Side-chain swaps in a minibinder against phosphoribosylglycinamide formyltransferase

The target is phosphoribosylglycinamide formyltransferase from an FCB group bacterium.

Target sequence: MRVAVFASGRGSDFLSLVEASEKEDLGWKVVLLLTNNPEAGAIEKAIAHNISYKYLNRRDFEERGDFLRALFSALEEHRIDFIALAGYLRKMPPEVVERFKGRIVNIHPALLPDFGGKGMYGLRVHQAVLDAGSEFSGITVHLVDEEYDRGSIVAQRTVPVLEDDDAETLAKRVLEVEHSLYPEVITQFAKRI

Starting binder sequence: MSEERRELARRMLRFNIERAKRMGLDELYDLLKRILEEDLLDEVYERTRRGEPVFESPGGVPFIIFLTSARYGGRPAVHFPIISFSVFFR

Folding the sequences together gives this model.
């Protein structure tokens, strides 16, 4: 199964997927990084691992149709079967969602539907968990096959909140668990295709 | 699995049961309720270790449920990832 990873930032989840697929034969490989950010740290990680990358941003196209053609051309050139979003800060075009129906996932560093939605990203998520006094946090992987980020939950993993946690210590613990959960989920998709 | 880790796993299981109820995930709720009520956490743990983590709900819907032990800062912990199989059988 040929996987494209979409990322806007440092690409720690992207790197963990690349490394997991290099370590053993899981039935899938990361073959493309797609980013809307030319300064994304994920680009350096793609270069270091000989993974093709593509910079595409809607703002660089006068017409939306030209953006979509460039996006589909990149996915077709690399024969992409599956899309994993990993800190991708742009909404997936509905045309891509339809073309890849049931084959797009996103990962969120909370137990959705709690602590999701507008403005819930980065350390804000973990601070909100701490402010609520929650005993547990976690990670959600969900389909992007419904409108926006409201797709069916594929997997969740519960992570304990420790009494002395701050947003940064909780974020680090959640991130370590993300790196194990996301490869496992993608492996399960590969077993079905 | 230690008694301390088993007790943490029960708290996580109860937490996930309440979440499944709030989310209206009836097949998952029924499966997790059965795991708690029939005291199946040791079976979940052993099946995880054997690489056989597939459980069917009472309605026949398959889930992947892992139970592994861990530590955070020297404190015992468990991981309880749940994967819905319904999205994989398309």
């Amino acid at each position: 199964m040929r996987v494209a990873v979409f990322a806007s930032g440092r690409g720690s989840d992207f790197l963990s997927l690349v490394e997991a697929s290099e370590k053993e034969d899981l039935g899938w490989k990361v073959v493309l990084l797609l980013t809307n950010n030319p300064e994304a740290g994920a680009i350096e990680k793609a270069i270091a691992h000989n993974i093709s990358y593509k910079y595409l941003n809607r703002r660089d196209f006068e017409e939306r149709g030209d953006f979509l053609r460039a996006l589909f051309s990149a996915l077709e050139e690399h024969r992409i079967d599956f899309i994993a979003l990993a800190g991708y800060l742009r909404k997936m075009p509905p045309e891509v969602v339809e073309r890849f129906k049931g084959r797009i996932v996103n990962i969120h560093p909370a137990l959705l539907p709690d602590f999701g939605g507008k403005g819930m990203y980065g350390l804000r998520v973990h601070q909100a968990v701490l402010d609520a006094g929650s005993e547990f946090s976690g990670i959600t992987v969900h389909l992007v096959d419904e409108e926006y980020d409201r797709g069916s939950i594929v997997a969740q993993r519960t992570v304990p909140v420790l009494e002395d946690d701050d947003a940064e210590t909780l974020a680090k613990r959640v991130l370590e668990v993300e790196h194990s959960l996301y490869p496992e989920v993608i492996t399960q998709f590969a077993k079905r295709i | 699995m230690s008694e301390e880790r088993r007790e943490l796993a029960r708290r996580m299981l109860r937490f996930n049961i309440e979440r499944a109820k709030r989310m209206g995930l009836d097949e998952l709720y029924d499966l997790l309720k059965r795991i708690l009520e029939e005291d199946l956490l040791d079976e979940v743990y052993e099946r995880t270790r054997r690489g056989e983590p597939v459980f069917e709900s009472p309605g026949g819907v398959p889930f992947i449920i892992f139970l592994t032990s861990a530590r955070y800062g020297g404190r015992p912990a468990v991981h309880f990832p749940i994967i819905s199989f319904s999205v994989f059988f398309r």

All structures and binding effects described here come from computation rather than experiment.

The binder swap Arg19→Val is predicted to diminish binding relative to the parent, meaning the best design so far, here the starting sequence. In the binder's first helix, Arg19 hydrogen-bonds to target Gln156 and the backbone of Leu111 and Leu112, rests against Leu111 and forms a salt bridge with Asp114. Valine has neither the reach nor the polar groups to do this, which probably explains the loss. The variant has no reliable modelled pose and is set aside.

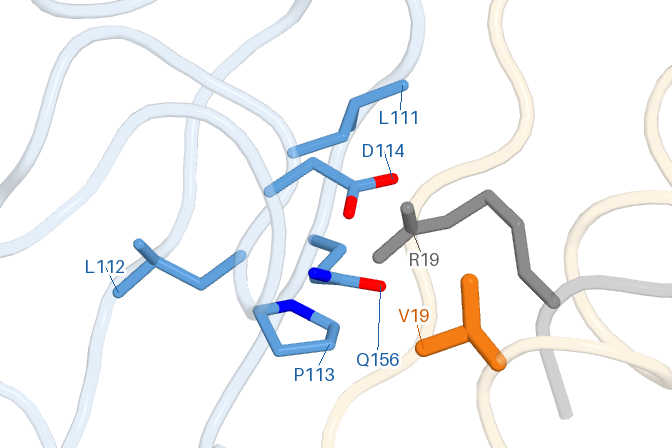
Binder Arg19→Val, with the old side chain in gray, the new one in orange, and target Leu111, Leu112, Asp114 and Gln156 in blue. In every panel, a dashed line is a polar contact in that particular model; the text follows the consensus of the predictions, so the two can differ.

Phe15→Val is computed to be strongly unfavorable. One helical turn from position 19, the parent's Phe15 lies against target Leu111, Phe136 and Thr158. No dependable complex is obtained for the variant, but a small, branched side chain seems unlikely to cover this largely nonpolar patch as the ring does.

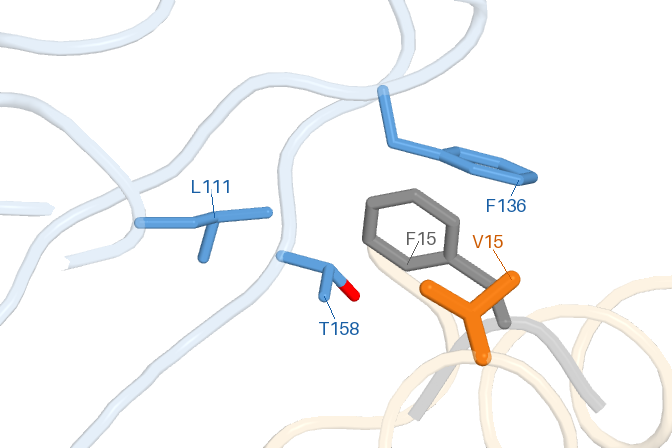
Binder Phe15→Val beside target Leu111, Phe136 and Thr158.

A variant combining Arg19→Val with Arg75→Met comes out far behind in the prediction. Arg75, in the binder's third strand, touches target Leu162 and pairs with Asp164, a charge interaction that methionine cannot make. The drop exceeds that of Arg19→Val alone, suggesting that the second swap adds a cost when Arg19 is absent, although the variant's pose is too uncertain to show how.

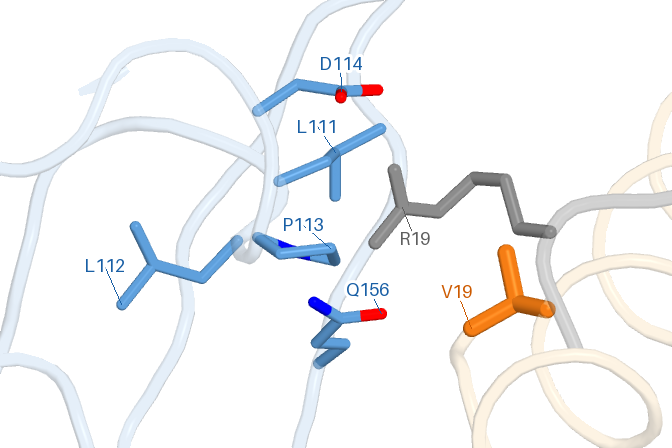
Binder Arg19→Val with target Leu111, Leu112, Pro113, Asp114 and Gln156.

For Arg11→Pro, Phe15→Met and Val87→Arg together, the predicted effect is strongly negative. In the parent, Arg11 in the first helix forms a salt bridge with target Glu135, and Val87 in the fourth helix contacts target Leu143 and Val154. Proline may distort the helix, methionine gives up the ring at position 15, and arginine brings charge to a nonpolar site. The variant cannot be placed reliably, and the effects cannot be separated.

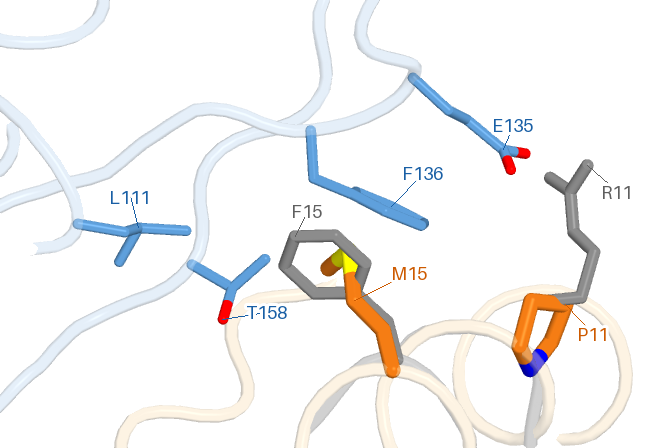
Binder Phe15→Met and Arg11→Pro, overlaid on the parent's pose, with target Leu111, Glu135, Phe136 and Thr158.

Phe15→Asp, Asn16→Tyr and Ala77→Phe are jointly predicted to diminish binding greatly. The parent's Asn16 hydrogen-bonds to target Thr158, while Ala77 in its third strand only grazes target Pro160. A carboxylate on the nonpolar patch under binder Phe15 is a plausible liability, and the new rings may crowd their neighbors. Without a trustworthy pose, no single swap can be blamed.

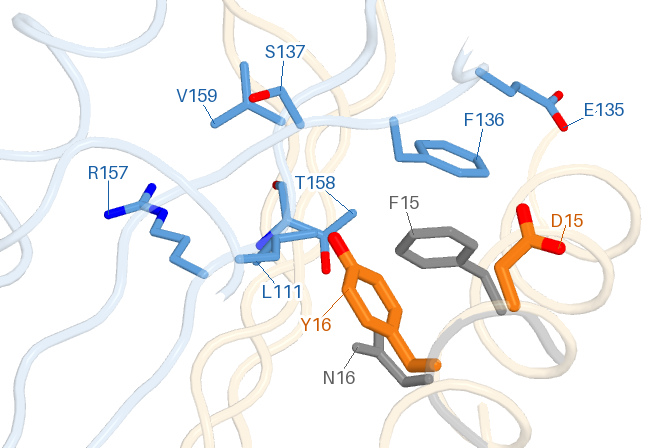
Binder Phe15→Asp and Asn16→Tyr, overlaid on the parent's pose, near target Leu111, Phe136, Arg157 and Thr158.

Phe80→Leu with Ser84→Phe is predicted to boost binding, and this variant becomes the parent. Both positions lie in the binder's third strand, where residue 80 makes only light contact before and after. Ser84 offered a backbone hydrogen bond to target Val154, whereas Phe84 lies against target Val154, Ala155, Val185 and Gln188. The added nonpolar contact may account for the gain, though neither swap is tested alone.

Nearby, binder Thr68 gains a hydrogen bond to target Arg157, binder Ile82 replaces Pro81 against that arginine, and binder Ile83 pairs its backbone with target Gln156. Binder Arg19 loses its bonds to target Asp114 and the Leu111 backbone.

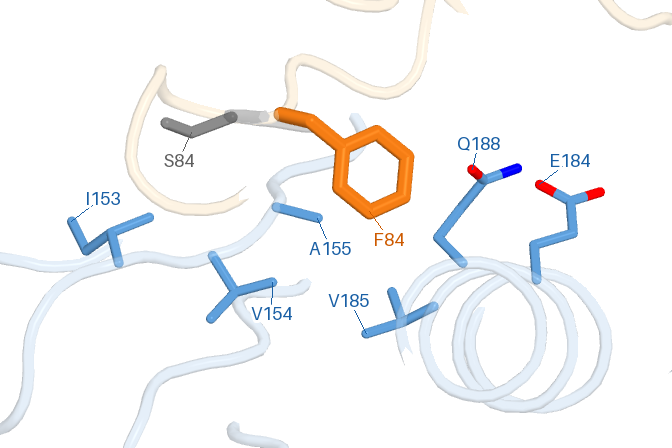
Binder Ser84→Phe among target Val154, Ala155, Val185 and Gln188.

His79→Asp leaves predicted binding about the same, and the parent is retained. In this background, neither side chain at this third-strand position holds a persistent contact with the target, which may explain the tolerance. Elsewhere, binder Leu8 meets target Phe136, and binder Met12 leaves target Pro160.

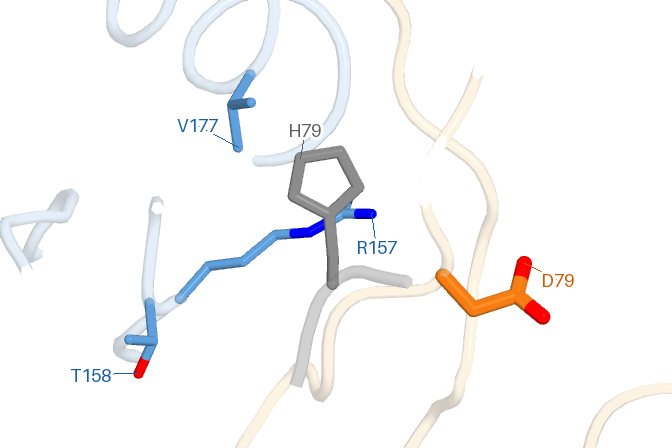
Binder His79→Asp near target Arg157, Thr158 and Val177.

Ile83→Phe is computed to be roughly neutral and is not carried forward. The new ring reaches target Ala155, Leu181, Glu184 and Val185, while the backbone bond to target Gln156 passes from binder residue 83 to Ile82. Among other shifts, binder Phe84 trades target Val185 for Ile153, so the extra bulk may redistribute packing more than add to it.

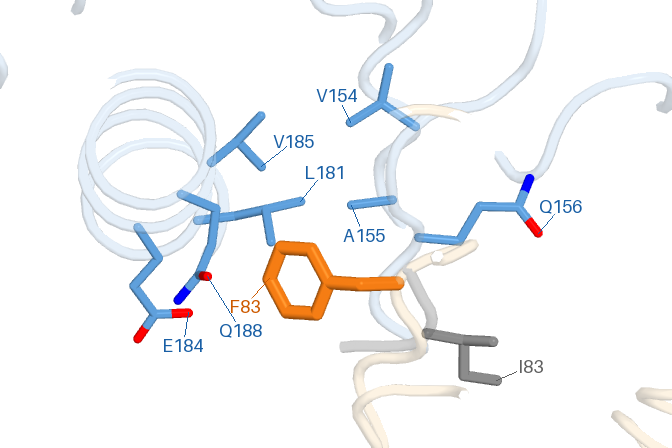
Binder Ile83→Phe with target Ala155, Leu181, Glu184 and Val185.

The combination of Phe15→Asp, Tyr72→Arg and Phe89→Leu has a strongly negative predicted effect. Tyr72, in the parent's second strand, lies against target Pro160, Arg173 and Val177, and Phe89 in its fourth helix brushes target Arg192. No credible pose emerges. Arginine at position 72 could repel target Arg173, but the result also fits the poor showing of the other variants lacking Phe15.

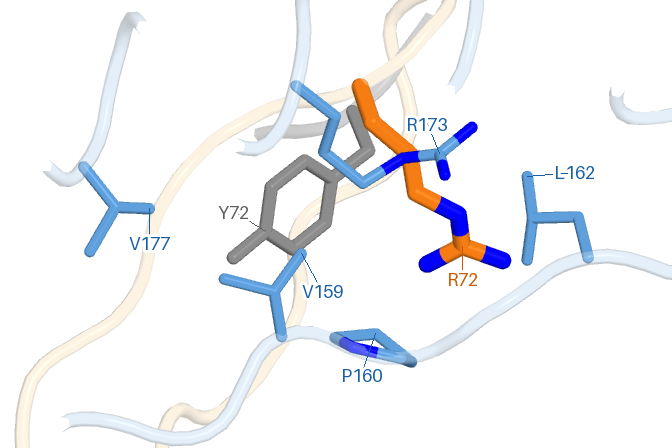
Binder Tyr72→Arg beside target Pro160, Arg173 and Val177.

With Arg22→Ile and Leu80→Ile, the design falls far behind its parent in the prediction. Isoleucine cannot keep the salt bridge between Arg22, in the binder's first helix, and target Asp114. Binder Leu80 only skims target Arg157 and Thr158, though branching closer to the backbone could disturb the strand's packing. Either swap might be responsible, and the variant's placement is unresolved.

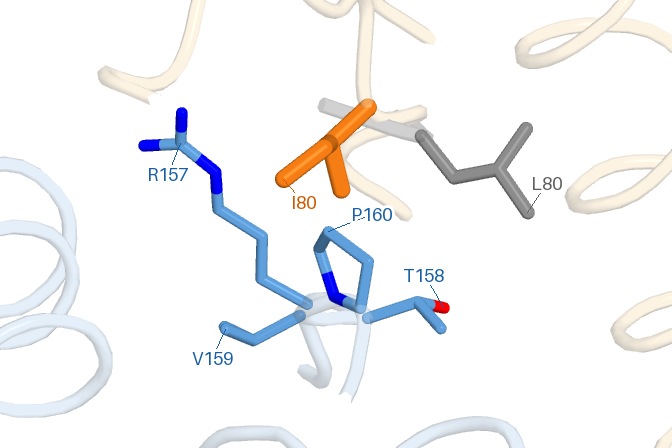
Binder Leu80→Ile alongside target Arg157, Thr158, Val159 and Pro160.

Ile83→Thr is computed to be unfavorable. The parent's Ile83 makes a backbone hydrogen bond with target Gln156, whereas threonine has only glancing contact with Ala155 and Gln156. The binder shifts, separating its Thr68 and Ile82 from target Arg157 and its Met12 from target Pro160. Since phenylalanine is tolerated here, a nonpolar side chain may help to seat the strand.

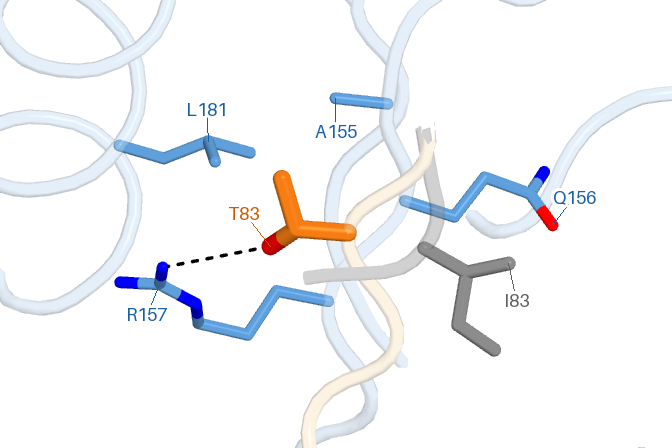
Binder Ile83→Thr near target Ala155, Gln156, Arg157 and Leu181.

Together, Phe66→Gln, Phe85→Leu and Phe88→Ile are predicted to boost binding greatly, and all three pass into a new parent. In the fourth helix, Leu85 contacts target Gln188, where Phe85 had touched target Ile153 and bonded to the Val154 backbone. Ile88 keeps the old ring's packing against target Val154, Gln188, Phe189 and Arg192, though not the backbone hydrogen bond to Arg192 in this model. Binder residue 66, in the second strand, remains peripheral.

Binder Arg75 gains a salt bridge with target Asp164, and binder His79 and Pro81 engage target Arg157, while binder Met12, Ile82 and Ile83 give up contacts. Smaller side chains may let the binder settle more comfortably, but no swap can be credited individually.

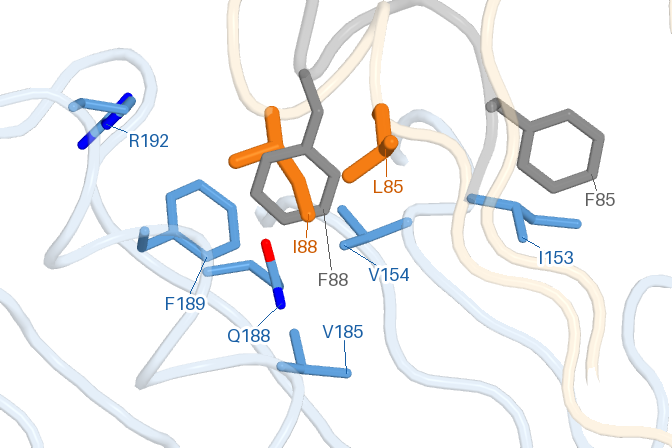
Binder Phe88→Ile and Phe85→Leu with target Ile153, Val154, Gln188, Phe189 and Arg192.

Pro81→Thr comes out ahead in the prediction and is adopted into the parent. Like proline, threonine rests against target Arg157, but it also hydrogen-bonds to it. That bond and threonine's greater suitability for a strand are likely reasons for the gain. In the first helix, binder Leu8 and Arg11 now meet target Phe136, and Met12 meets target Pro160. Binder His79 loses its hydrogen bond to target Arg157, and binder Phe84 its contact with target Ala155.

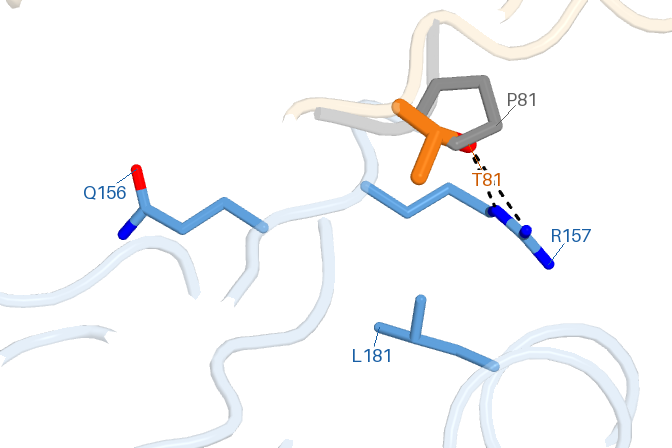
Binder Pro81→Thr beside target Gln156, Arg157 and Leu181.

The predicted effect of Gln66→Phe, Tyr72→Phe and Arg75→Lys is negligible, so the parent stands. Phe66 leans on target Glu184, which glutamine scarcely reached. Phe72 preserves tyrosine's contacts with target Pro160 and Arg173 and adds Val177, while Lys75 does not maintain the salt bridge to target Asp164. Unless the effects cancel, that bridge and the tyrosine hydroxyl appear dispensable here, and position 66 need not be small.

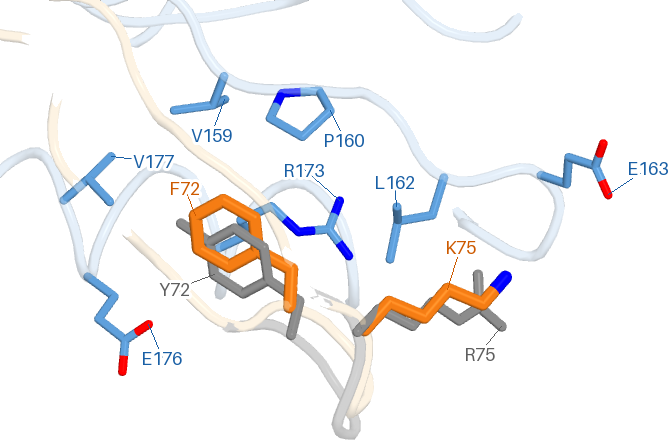
Binder Tyr72→Phe and Arg75→Lys near target Pro160, Leu162, Arg173 and Val177.

A variant carrying Asn16→Arg, Leu80→Phe and Ile83→Val is level with the parent in the prediction and is not kept. Arg16 retains the hydrogen bond to target Thr158 and adds one to Gln156. Binder Arg19 loses its own bond to Gln156 and its packing on target Leu111, but pairs with target Asp114, so the changes may offset each other. Phe80 keeps the backbone bond that leucine now makes to target Thr158, and Val83 still touches target Ala155, though not Gln188.

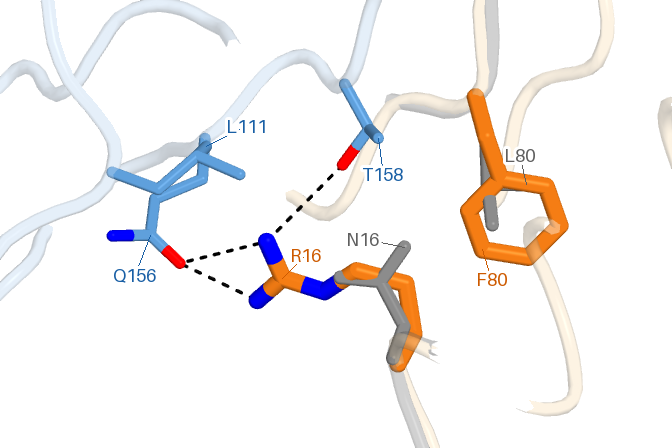
Binder Asn16→Arg and Leu80→Phe with target Leu111, Gln156 and Thr158.

Arg90→Tyr makes no appreciable difference to computed binding, and arginine stays. At the binder's C-terminus, Arg90 only brushes target Leu143 and Ser152, and tyrosine finds no lasting contact. The position probably contributes little.

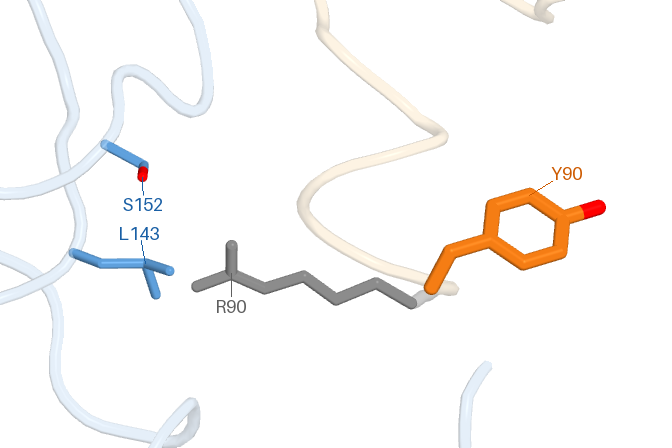
Binder Arg90→Tyr near target Leu143 and Ser152.

Arg11→Ile, Arg75→Asn and Arg90→Tyr are together computed to be about neutral, leaving the parent in place. The salt bridges to target Glu135 and Asp164 disappear, although Ile11 still lies against target Phe136, and Tyr90 again has no stable partner. Binder His79 gains a hydrogen bond to the target Thr158 backbone, while binder Leu8 and Met12 lose some packing. These charge pairs seem to matter little in this parent.

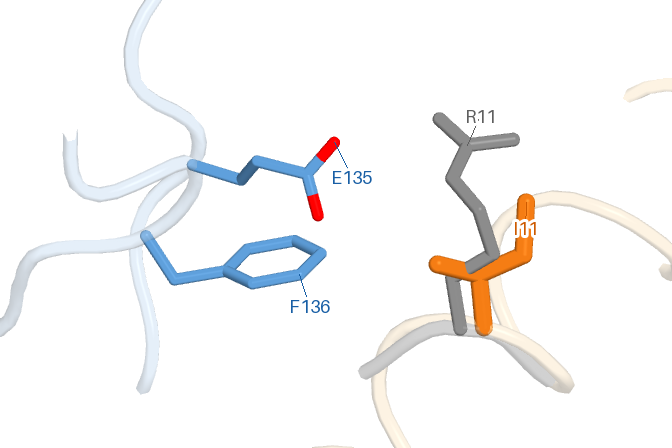
Binder Arg11→Ile beside target Glu135 and Phe136.

The best design overall carries Phe66→Gln, Phe80→Leu, Pro81→Thr, Ser84→Phe, Phe85→Leu and Phe88→Ile. It is predicted to bind far better than the starting design, and its interface is modelled with confidence.

Final binder sequence: MSEERRELARRMLRFNIERAKRMGLDELYDLLKRILEEDLLDEVYERTRRGEPVFESPGGVPFIIQLTSARYGGRPAVHLTIIFLSVIFR

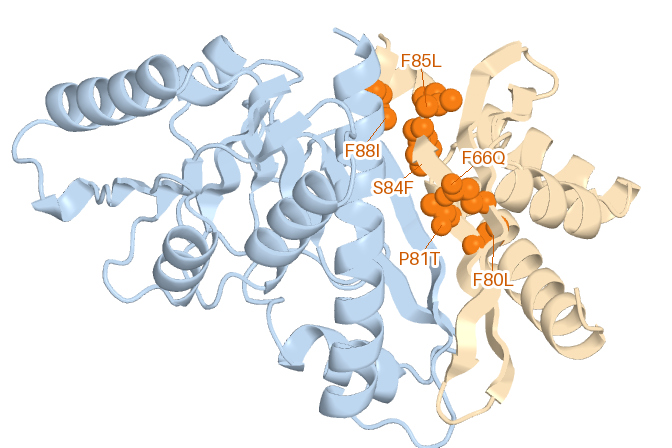
The final complex, with the target in pale blue, the binder in pale orange and the side chains that differ from the start as orange spheres.

The predictions favor a binder that runs a strand along target residues 154 to 158, with backbone bonds from binder positions 80, 82 and 84. Threonine is preferred to proline at position 81, beside target Arg157, and position 83 suits a nonpolar side chain. Phe84, Val87 and Ile88 cover the surface formed by target Leu143, Ile153, Val154 and the helix around Phe189. Phenylalanine at 84 and aliphatic residues at 85 and 88 are favored, although only as parts of combined swaps.

On the binder's first helix, the predictions favor keeping Phe15 against target Leu111, Phe136 and Thr158, Arg19 within reach of the target backbone at Leu111 and Leu112, and a hydrogen-bonding residue at 16 for target Thr158. Less directly, they support Arg22 opposite target Asp114 and a ring at 72 against target Pro160 and Arg173. Binder positions 11, 66, 75 and 90 tolerate the swaps made in the best design. The changes to avoid are valine at 15 or 19 and threonine at 83, and, on the weaker evidence of combined swaps, charge at 15 or 87 and proline in the first helix.